Designing a minibinder against a bacterial DUF5615 domain-containing protein

Target, the DUF5615 domain-containing protein: MKFKIDENLPIEFADILKNNGYEASTIYSEALKGAKDTIVISVCQREERALITLDLDFADIQTYPPQDHKGIIVLRVSKQDKPYLILFLEKILPALSQYPLEGHLWIAEEGKIRIR

Starting binder, 93 residues: GMTLKELVKKIFEEYPKIKKELGKKYGIDPKNVSLEVPIGINGPNELVSGMKNLAELYLKNKPEALKWLFKKAEEAFEEKAKEYREDQERARQ

Here is the predicted structure of the unmutated complex.
Amino acid sequence: MKFKIDENLPIEFADILKNNGYEASTIYSEALKGAKDTIVISVCQREERALITLDLDFADIQTYPPQDHKGIIVLRVSKQDKPYLILFLEKILPALSQYPLEGHLWIAEEGKIRIR
Amino acid sequence: GMTLKELVKKIFEEYPKIKKELGKKYGIDPKNVSLEVPIGINGPNELVSGMKNLAELYLKNKPEALKWLFKKAEEAFEEKAKEYREDQERARQ
């Protein structure tokens, strides 16, 4: 399973995913900084990558139908500082091996993941 | 036996069929109704999930599991229908 890490997330997310047997890249060497949401999802679709993001706009299933992408994880968390986000990612990692992501939207919150 | 991931995947494959049927019943485009399954996460390295219970039911009694899915889908369609009625009321005002 391959991931694209959105620009507002710690770059360490890619390393953590790689250390857990996944492929990952980040959005900044491709001149995508500040890119429109449609461009970001288009790149993820072309590269066949699931997107991890803080942007709740990607949770709109009418704009981003789950069946049209390799997965979207939207983190809806109370804090967005780097140490907190890293611990949060580590908390949800086991779910990646247990529940479907491809063709689905995950809204990951403290205490639960909602899968659509 | 099947893994939890495989069981969960099979269960999610039932949703399109159920949504199509209910879309006809409610007159609502199935694409506008999303089904959610919450998966509980309690503390570091611990997962508690209602999906695990549904997966076990699906394995033991598939017809009963499908009835549960249908009921959940109906609740989602009823919620969407309520949303459309409220939108129509606002448009009249």

All structures and changes in binding here come from computation, not measurement.

At the starting site, the binder lays a strand alongside a target strand: binder V37, I39 and loop residue I41 form backbone hydrogen bonds with target I115, I113 and G111, respectively. The binder's first helix rests against target S97 to P100, and binder E36 forms salt bridges with target R114 and R116. Each design edits the running best, initially the starting binder, and edited positions always belong to the binder.

Q: Can the design with F to H at position 12 and E to D at position 36 out-bind the running best?

A: No, it is predicted to fall short. F12, in the first helix, rests against target P100, H104 and I115. Histidine is more polar, and aspartate shortens the acid reaching the target arginines. Either could hurt, but the design has no reliable pose to inspect.

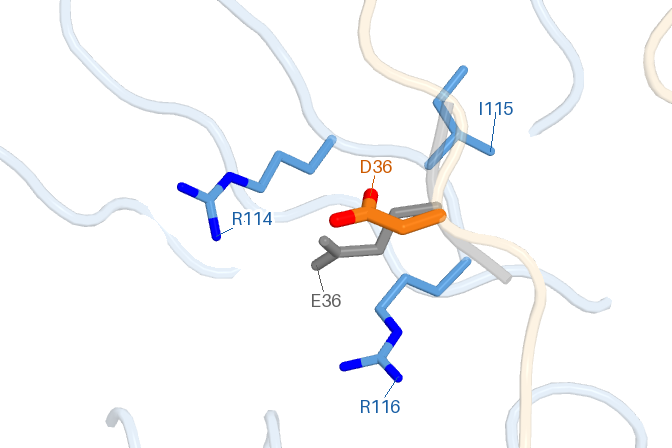
E to D at position 36, with the old side chain gray, the new one orange, and target R114, I115 and R116 blue. The close-ups each come from a single predicted structure, whose polar contacts are dashed; the text goes by what most predictions agree on, which may be fewer bonds.

Q: What happens to binding with I to F at position 41?

A: The prediction is that it goes down. I41 lies against target G111, K112 and I113. A rigid ring may be too bulky there, though the new contacts are uncertain.

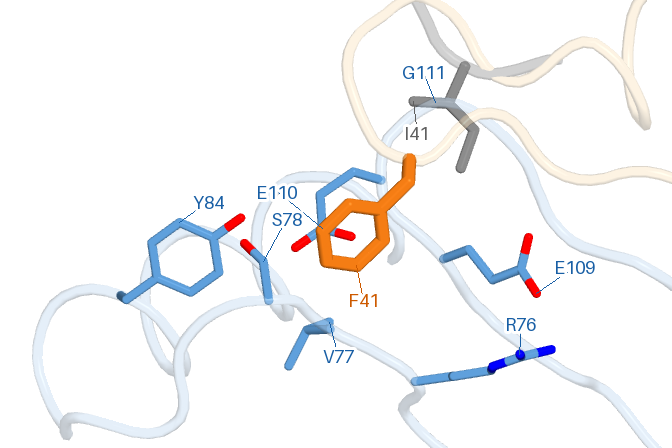
I to F at position 41, overlaid on the earlier pose near target Y84, E110 and G111.

Q: Do E to L at position 36, G to Q at position 40 and I to V at position 41 make this binder stickier?

A: No, it is modelled as less sticky. Leucine cannot form salt bridges, glutamine adds bulk where the strand skims target G111 and K112, and valine trims the loop's side chain. No clear pose emerges, and no single edit can be blamed.

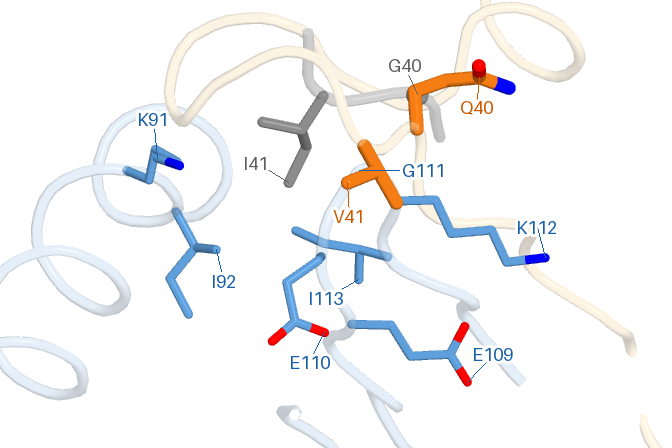
I to V at position 41 and G to Q at position 40, overlaid on the earlier pose near target G111 to I113.

Q: Does binding survive K to R at position 5 and K to N at position 62 intact?

A: No, it is expected to weaken. K5, in the first helix, touches target S97 and Q98, while K62, in the third, has no lasting target contact. Arginine keeps the charge, and without a dependable pose the loss is unexplained.

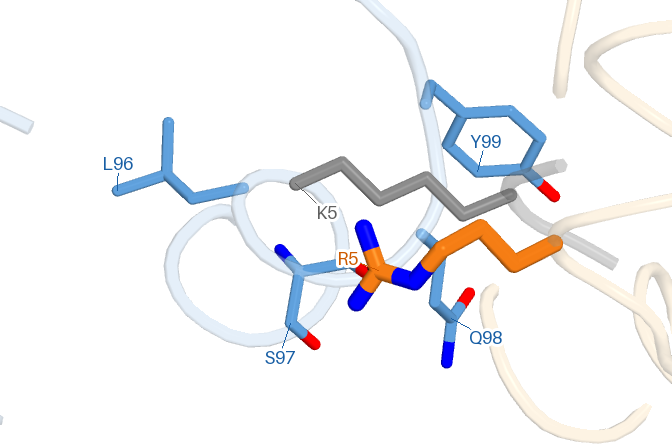
K to R at position 5, beside target S97 and Q98.

Q: Do K to F at position 31 and E to Q at position 36 strengthen binding?

A: No, predicted binding gets weaker. Loop residue K31 only grazes target I61 and Q67. Glutamine removes the charge facing the target arginines, a plausible cause, but the edits come together and the new pose is uncertain.

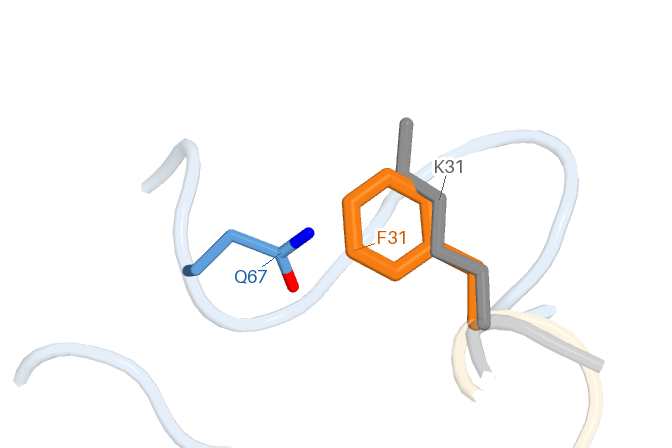
K to F at position 31, overlaid on the earlier pose near target Q67.

Q: Suppose L to F at position 47 were present. Would this be a poorer binder?

A: Yes, a poorer one, as modelled. L47, in the second helix, just brushes target Y99. The larger ring might disturb local packing, but it cannot be placed reliably.

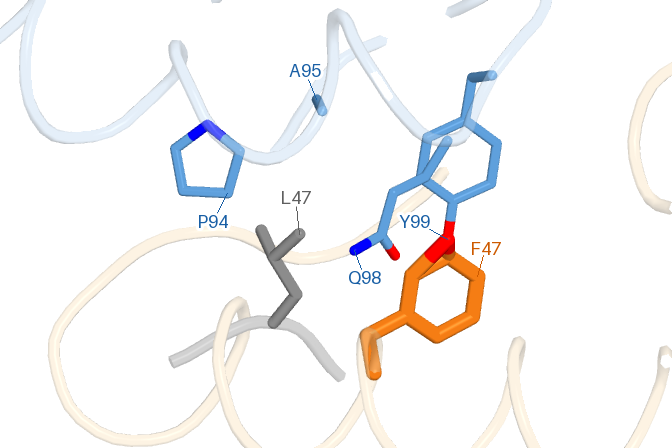
L to F at position 47, near target Q98 and Y99.

Q: Can the design with K to L at position 5 out-bind the running best?

A: No, its computed binding falls short. Shorter, branched leucine may not reach across target S97 and Q98 as lysine does, although no trustworthy pose confirms this.

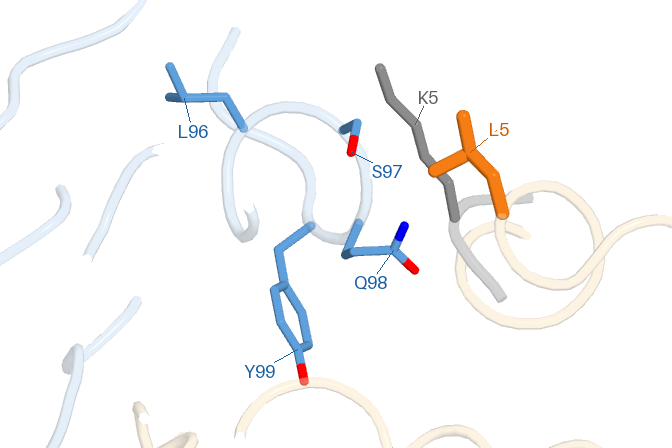
K to L at position 5, beside target S97 and Q98.

Q: What happens to binding with E to Y at position 36, I to T at position 41 and S to Y at position 49?

A: It is predicted to go down. The edits remove the acid facing the target arginines, shrink the loop side chain against target I113, and add a ring where the second helix grazes target Y99. The resulting contacts are unresolved.

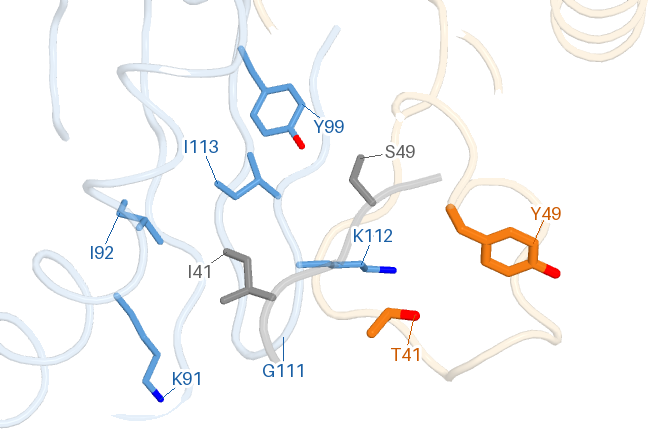
I to T at position 41 and S to Y at position 49, overlaid on the earlier pose near target Y99 and I113.

Q: Does F to I at position 12 make this binder stickier?

A: No, it is modelled as about equally sticky. Isoleucine keeps the contact with target P100 but loses H104 and I115, while binder I39 gains packing against target I113. A smaller hydrophobic side chain seems tolerable, but the edit is not kept.

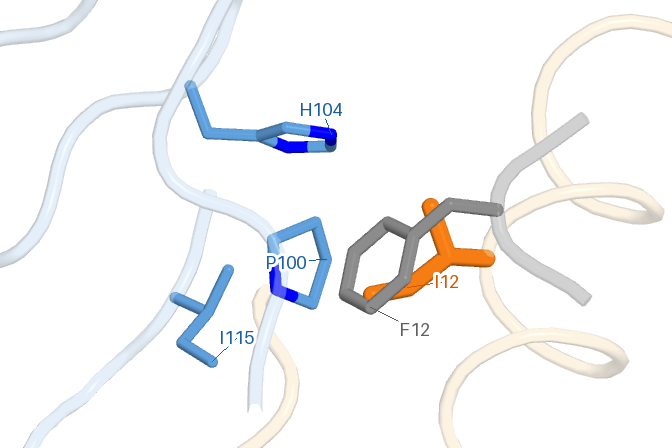
F to I at position 12, with target P100, H104 and I115.

Q: Does binding survive I to S at position 41 intact?

A: No, it weakens in the prediction. Serine offers less nonpolar surface to target G111, K112 and I113. With its present neighbours, the loop may depend on that packing, though the new pose is unclear.

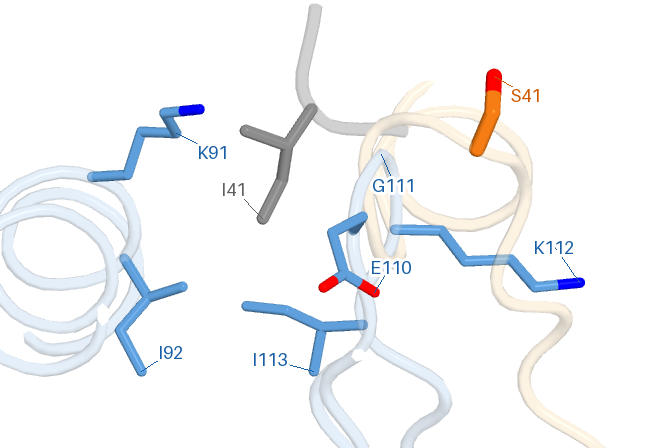
I to S at position 41, overlaid on the earlier pose near target G111 to I113.

Q: Does I to W at position 39 strengthen binding?

A: No, computed binding gets weaker. I39 fits against target Y99 and I115 from the paired strand. Tryptophan may crowd that pairing, but no firm pose shows how.

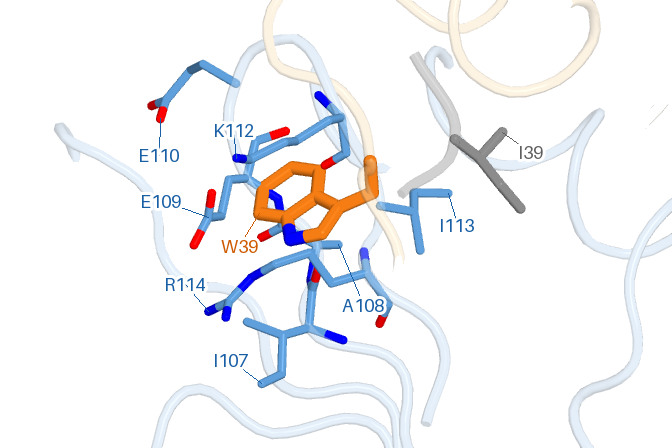
I to W at position 39, overlaid on the earlier pose near target K112 to R114.

Q: Suppose S to Y at position 34 and I to V at position 39 were present. Would this be a poorer binder?

A: Yes, it is predicted to be poorer. Loop residue S34 hydrogen-bonds to target R116, where tyrosine may be too large, and valine shortens the side chain against target Y99 and I115. The pose is uncertain and the effects inseparable. The starting binder remains the running best.

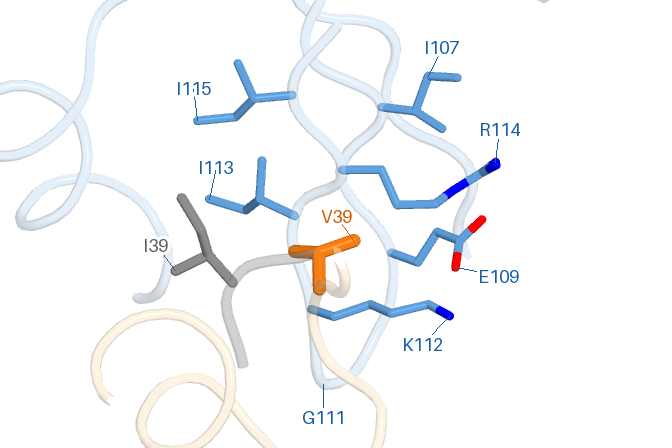
I to V at position 39, overlaid on the earlier pose near target I113 and I115.

Q: Can the design with P to S at position 38 out-bind the running best?

A: Yes, by a large predicted margin, and the edit is carried forward. In the binder strand, proline only skims target I113 and R114, and serine touches these and K112 just as lightly. Elsewhere, binder K5 gains a backbone hydrogen bond with target Q98 and packing against Y99 and P100, while binder F12 loses target P100. Proline restricts the backbone and lacks an amide hydrogen, so replacing it may let the strand relax and the binder seat better.

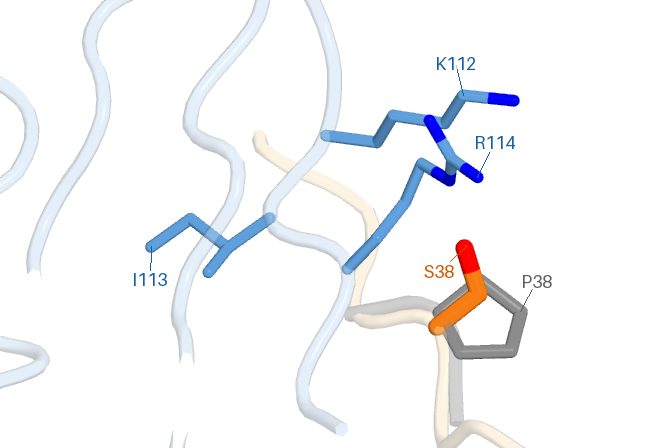
P to S at position 38, beside target K112, I113 and R114.

Q: What happens to binding with S to H at position 38 and I to V at position 41?

A: It is expected to go down. Histidine gains packing against target R114. Valine keeps the backbone bond to target G111 and contact with K91, K112 and I113, but stops packing against G111. That loss may matter, or histidine may be a poor neighbour for arginine.

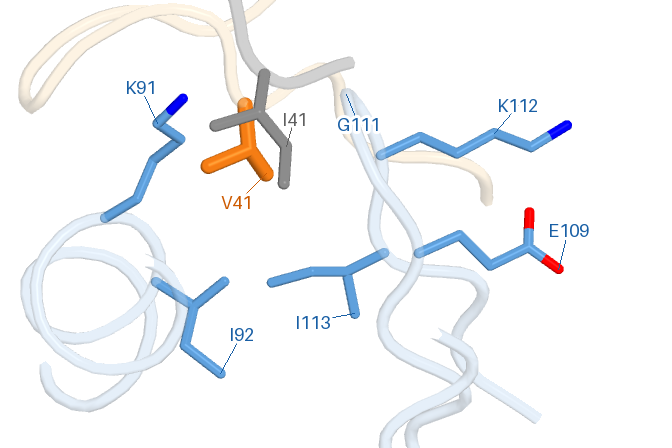
I to V at position 41, with target K91 and G111 to I113.

Q: Does Y to I at position 58 make this binder stickier?

A: No, it is modelled as far less sticky. Neither residue steadily contacts the target from this spot in the second helix. Yet binder K5 loses target Y99 and P100, while binder N42 and N45 gain hydrogen bonds to target K91 and Y99, respectively. The tyrosine may support the fold that positions the interface.

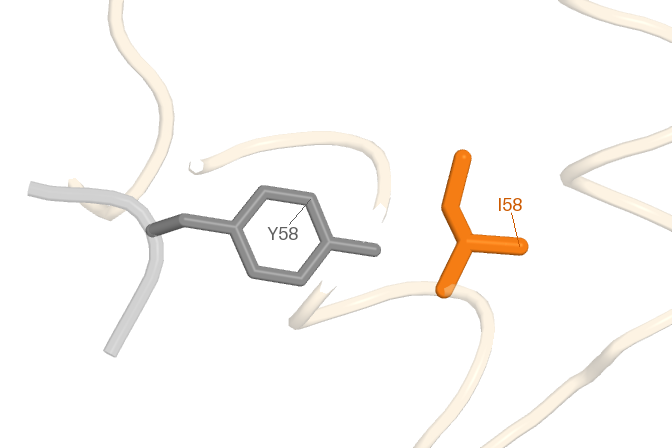
Y to I at position 58, with the old binder overlaid on the new pose and no target residue close enough to draw.

Q: Does binding survive K to E at position 9 and S to V at position 34 intact?

A: Yes, and it is predicted to improve, so both edits are kept. In the first helix, glutamate touches target P100 as lysine does. Valine keeps the contact with target R116 and adds I61. This hydrophobic contact may help, but so may the charge reversal.

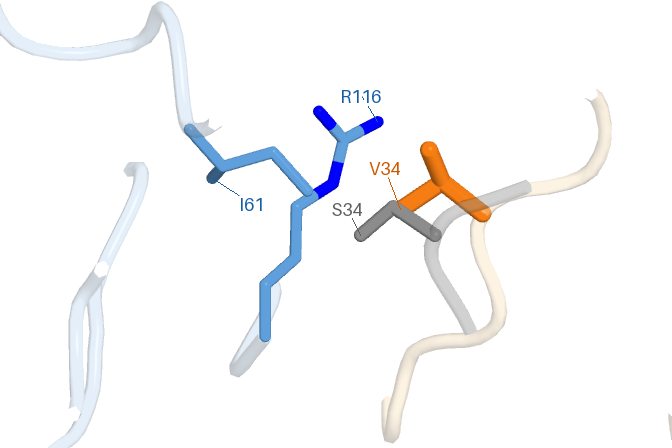
S to V at position 34, with target I61 and R116.

Q: Do E to R at position 9, L to Q at position 35 and I to L at position 41 strengthen binding?

A: No, predicted binding gets much weaker. Arginine loses the contact with target P100. Loop position 35 turns polar and still only grazes the target. Leucine keeps the contacts of I41 and adds a backbone hydrogen bond to target K91, while binder L47 and M51 gain contacts with target Y99. These changes do not readily explain so large a drop.

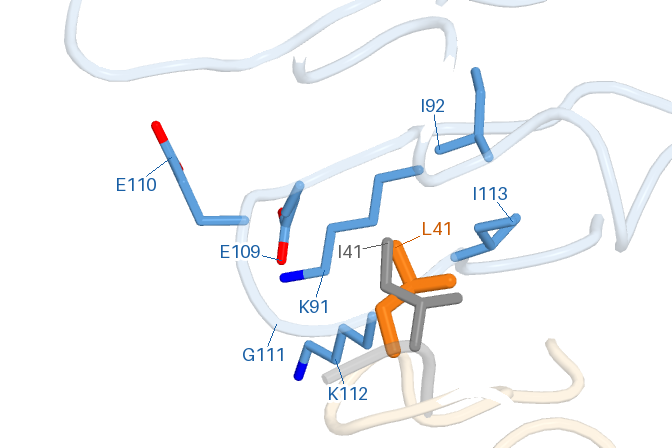
I to L at position 41, with target K91 and G111 to I113.

Q: Suppose V to Q at position 34, V to D at position 37 and N to Y at position 42 were present. Would this be a poorer binder?

A: Yes, a far poorer one by prediction, with no reliable pose. Glutamine replaces a hydrophobic partner of target I61, and tyrosine enlarges a loop residue touching target G111. Aspartate, charged and poorly suited to strands, may disrupt the pairing with target I115, though its effect is not isolated.

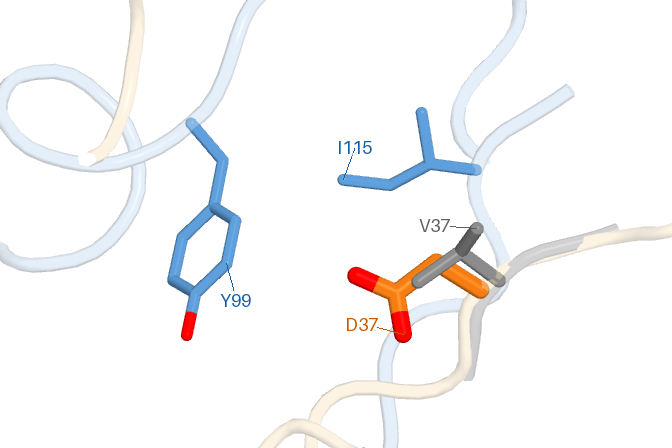
V to D at position 37, near target Y99 and I115.

Q: Can the design with K to W at position 5, I to V at position 39 and I to S at position 41 out-bind the running best?

A: Yes, it is predicted to, and all three edits are kept. Each position retains its backbone bond. Tryptophan's broad ring spans target S97 to P100, where lysine covers only Y99 and P100. Valine adds packing against target I113 to that against Y99 and I115. Serine trades packing against target G111 for hydrogen bonds to the backbone of G111 and K112. The valine and serine each appear in earlier losing designs, so context seems to matter, and no edit earns sole credit.

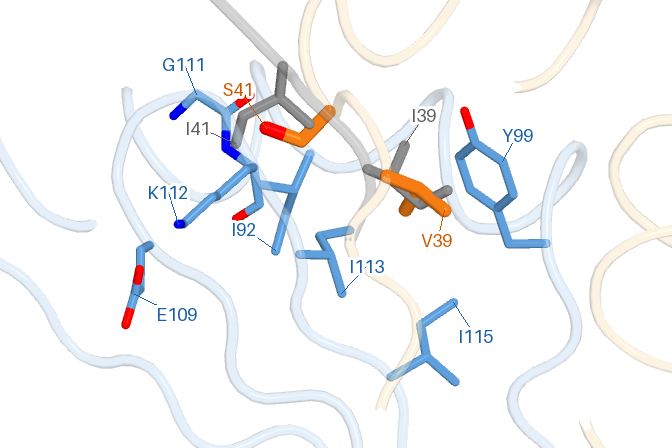
I to S at position 41 and I to V at position 39, with target Y99, G111 to I113 and I115.

This design is the overall best, predicted to bind far better than the start. It carries W5, E9, V34, S38, V39 and S41.

Final binder: GMTLWELVEKIFEEYPKIKKELGKKYGIDPKNVVLEVSVGSNGPNELVSGMKNLAELYLKNKPEALKWLFKKAEEAFEEKAKEYREDQERARQ

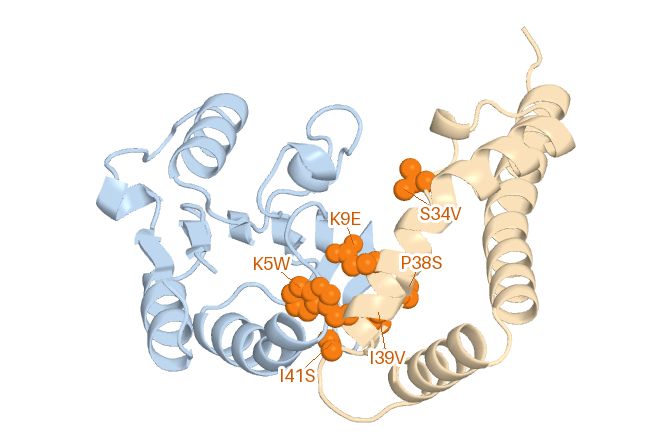
The final complex, with the target pale blue, the binder pale orange, and side chains that differ from the start as orange spheres.

The predictions favor a binder whose backbone at positions 37, 39 and 41 pairs with target I115, I113 and G111. They favor modest hydrophobic side chains at binder positions 37 and 39 and, most clearly, serine over proline at 38. Position 41 depends on context: isoleucine beats serine as a lone edit, but serine works alongside binder W5 and V39.

Around that strand, the best predicted binder has a broad ring at position 5 over target S97 to P100, glutamate at 9, a hydrophobic residue at 12, valine at 34 against target I61, and glutamate at 36 facing target R114 and R116. Every design replacing E36 fares worse, though always with other edits present. The predictions argue against aromatic bulk at binder positions 39, 41 and 47, leucine at 5, and isoleucine in place of Y58, even though that tyrosine makes no steady contact with the target.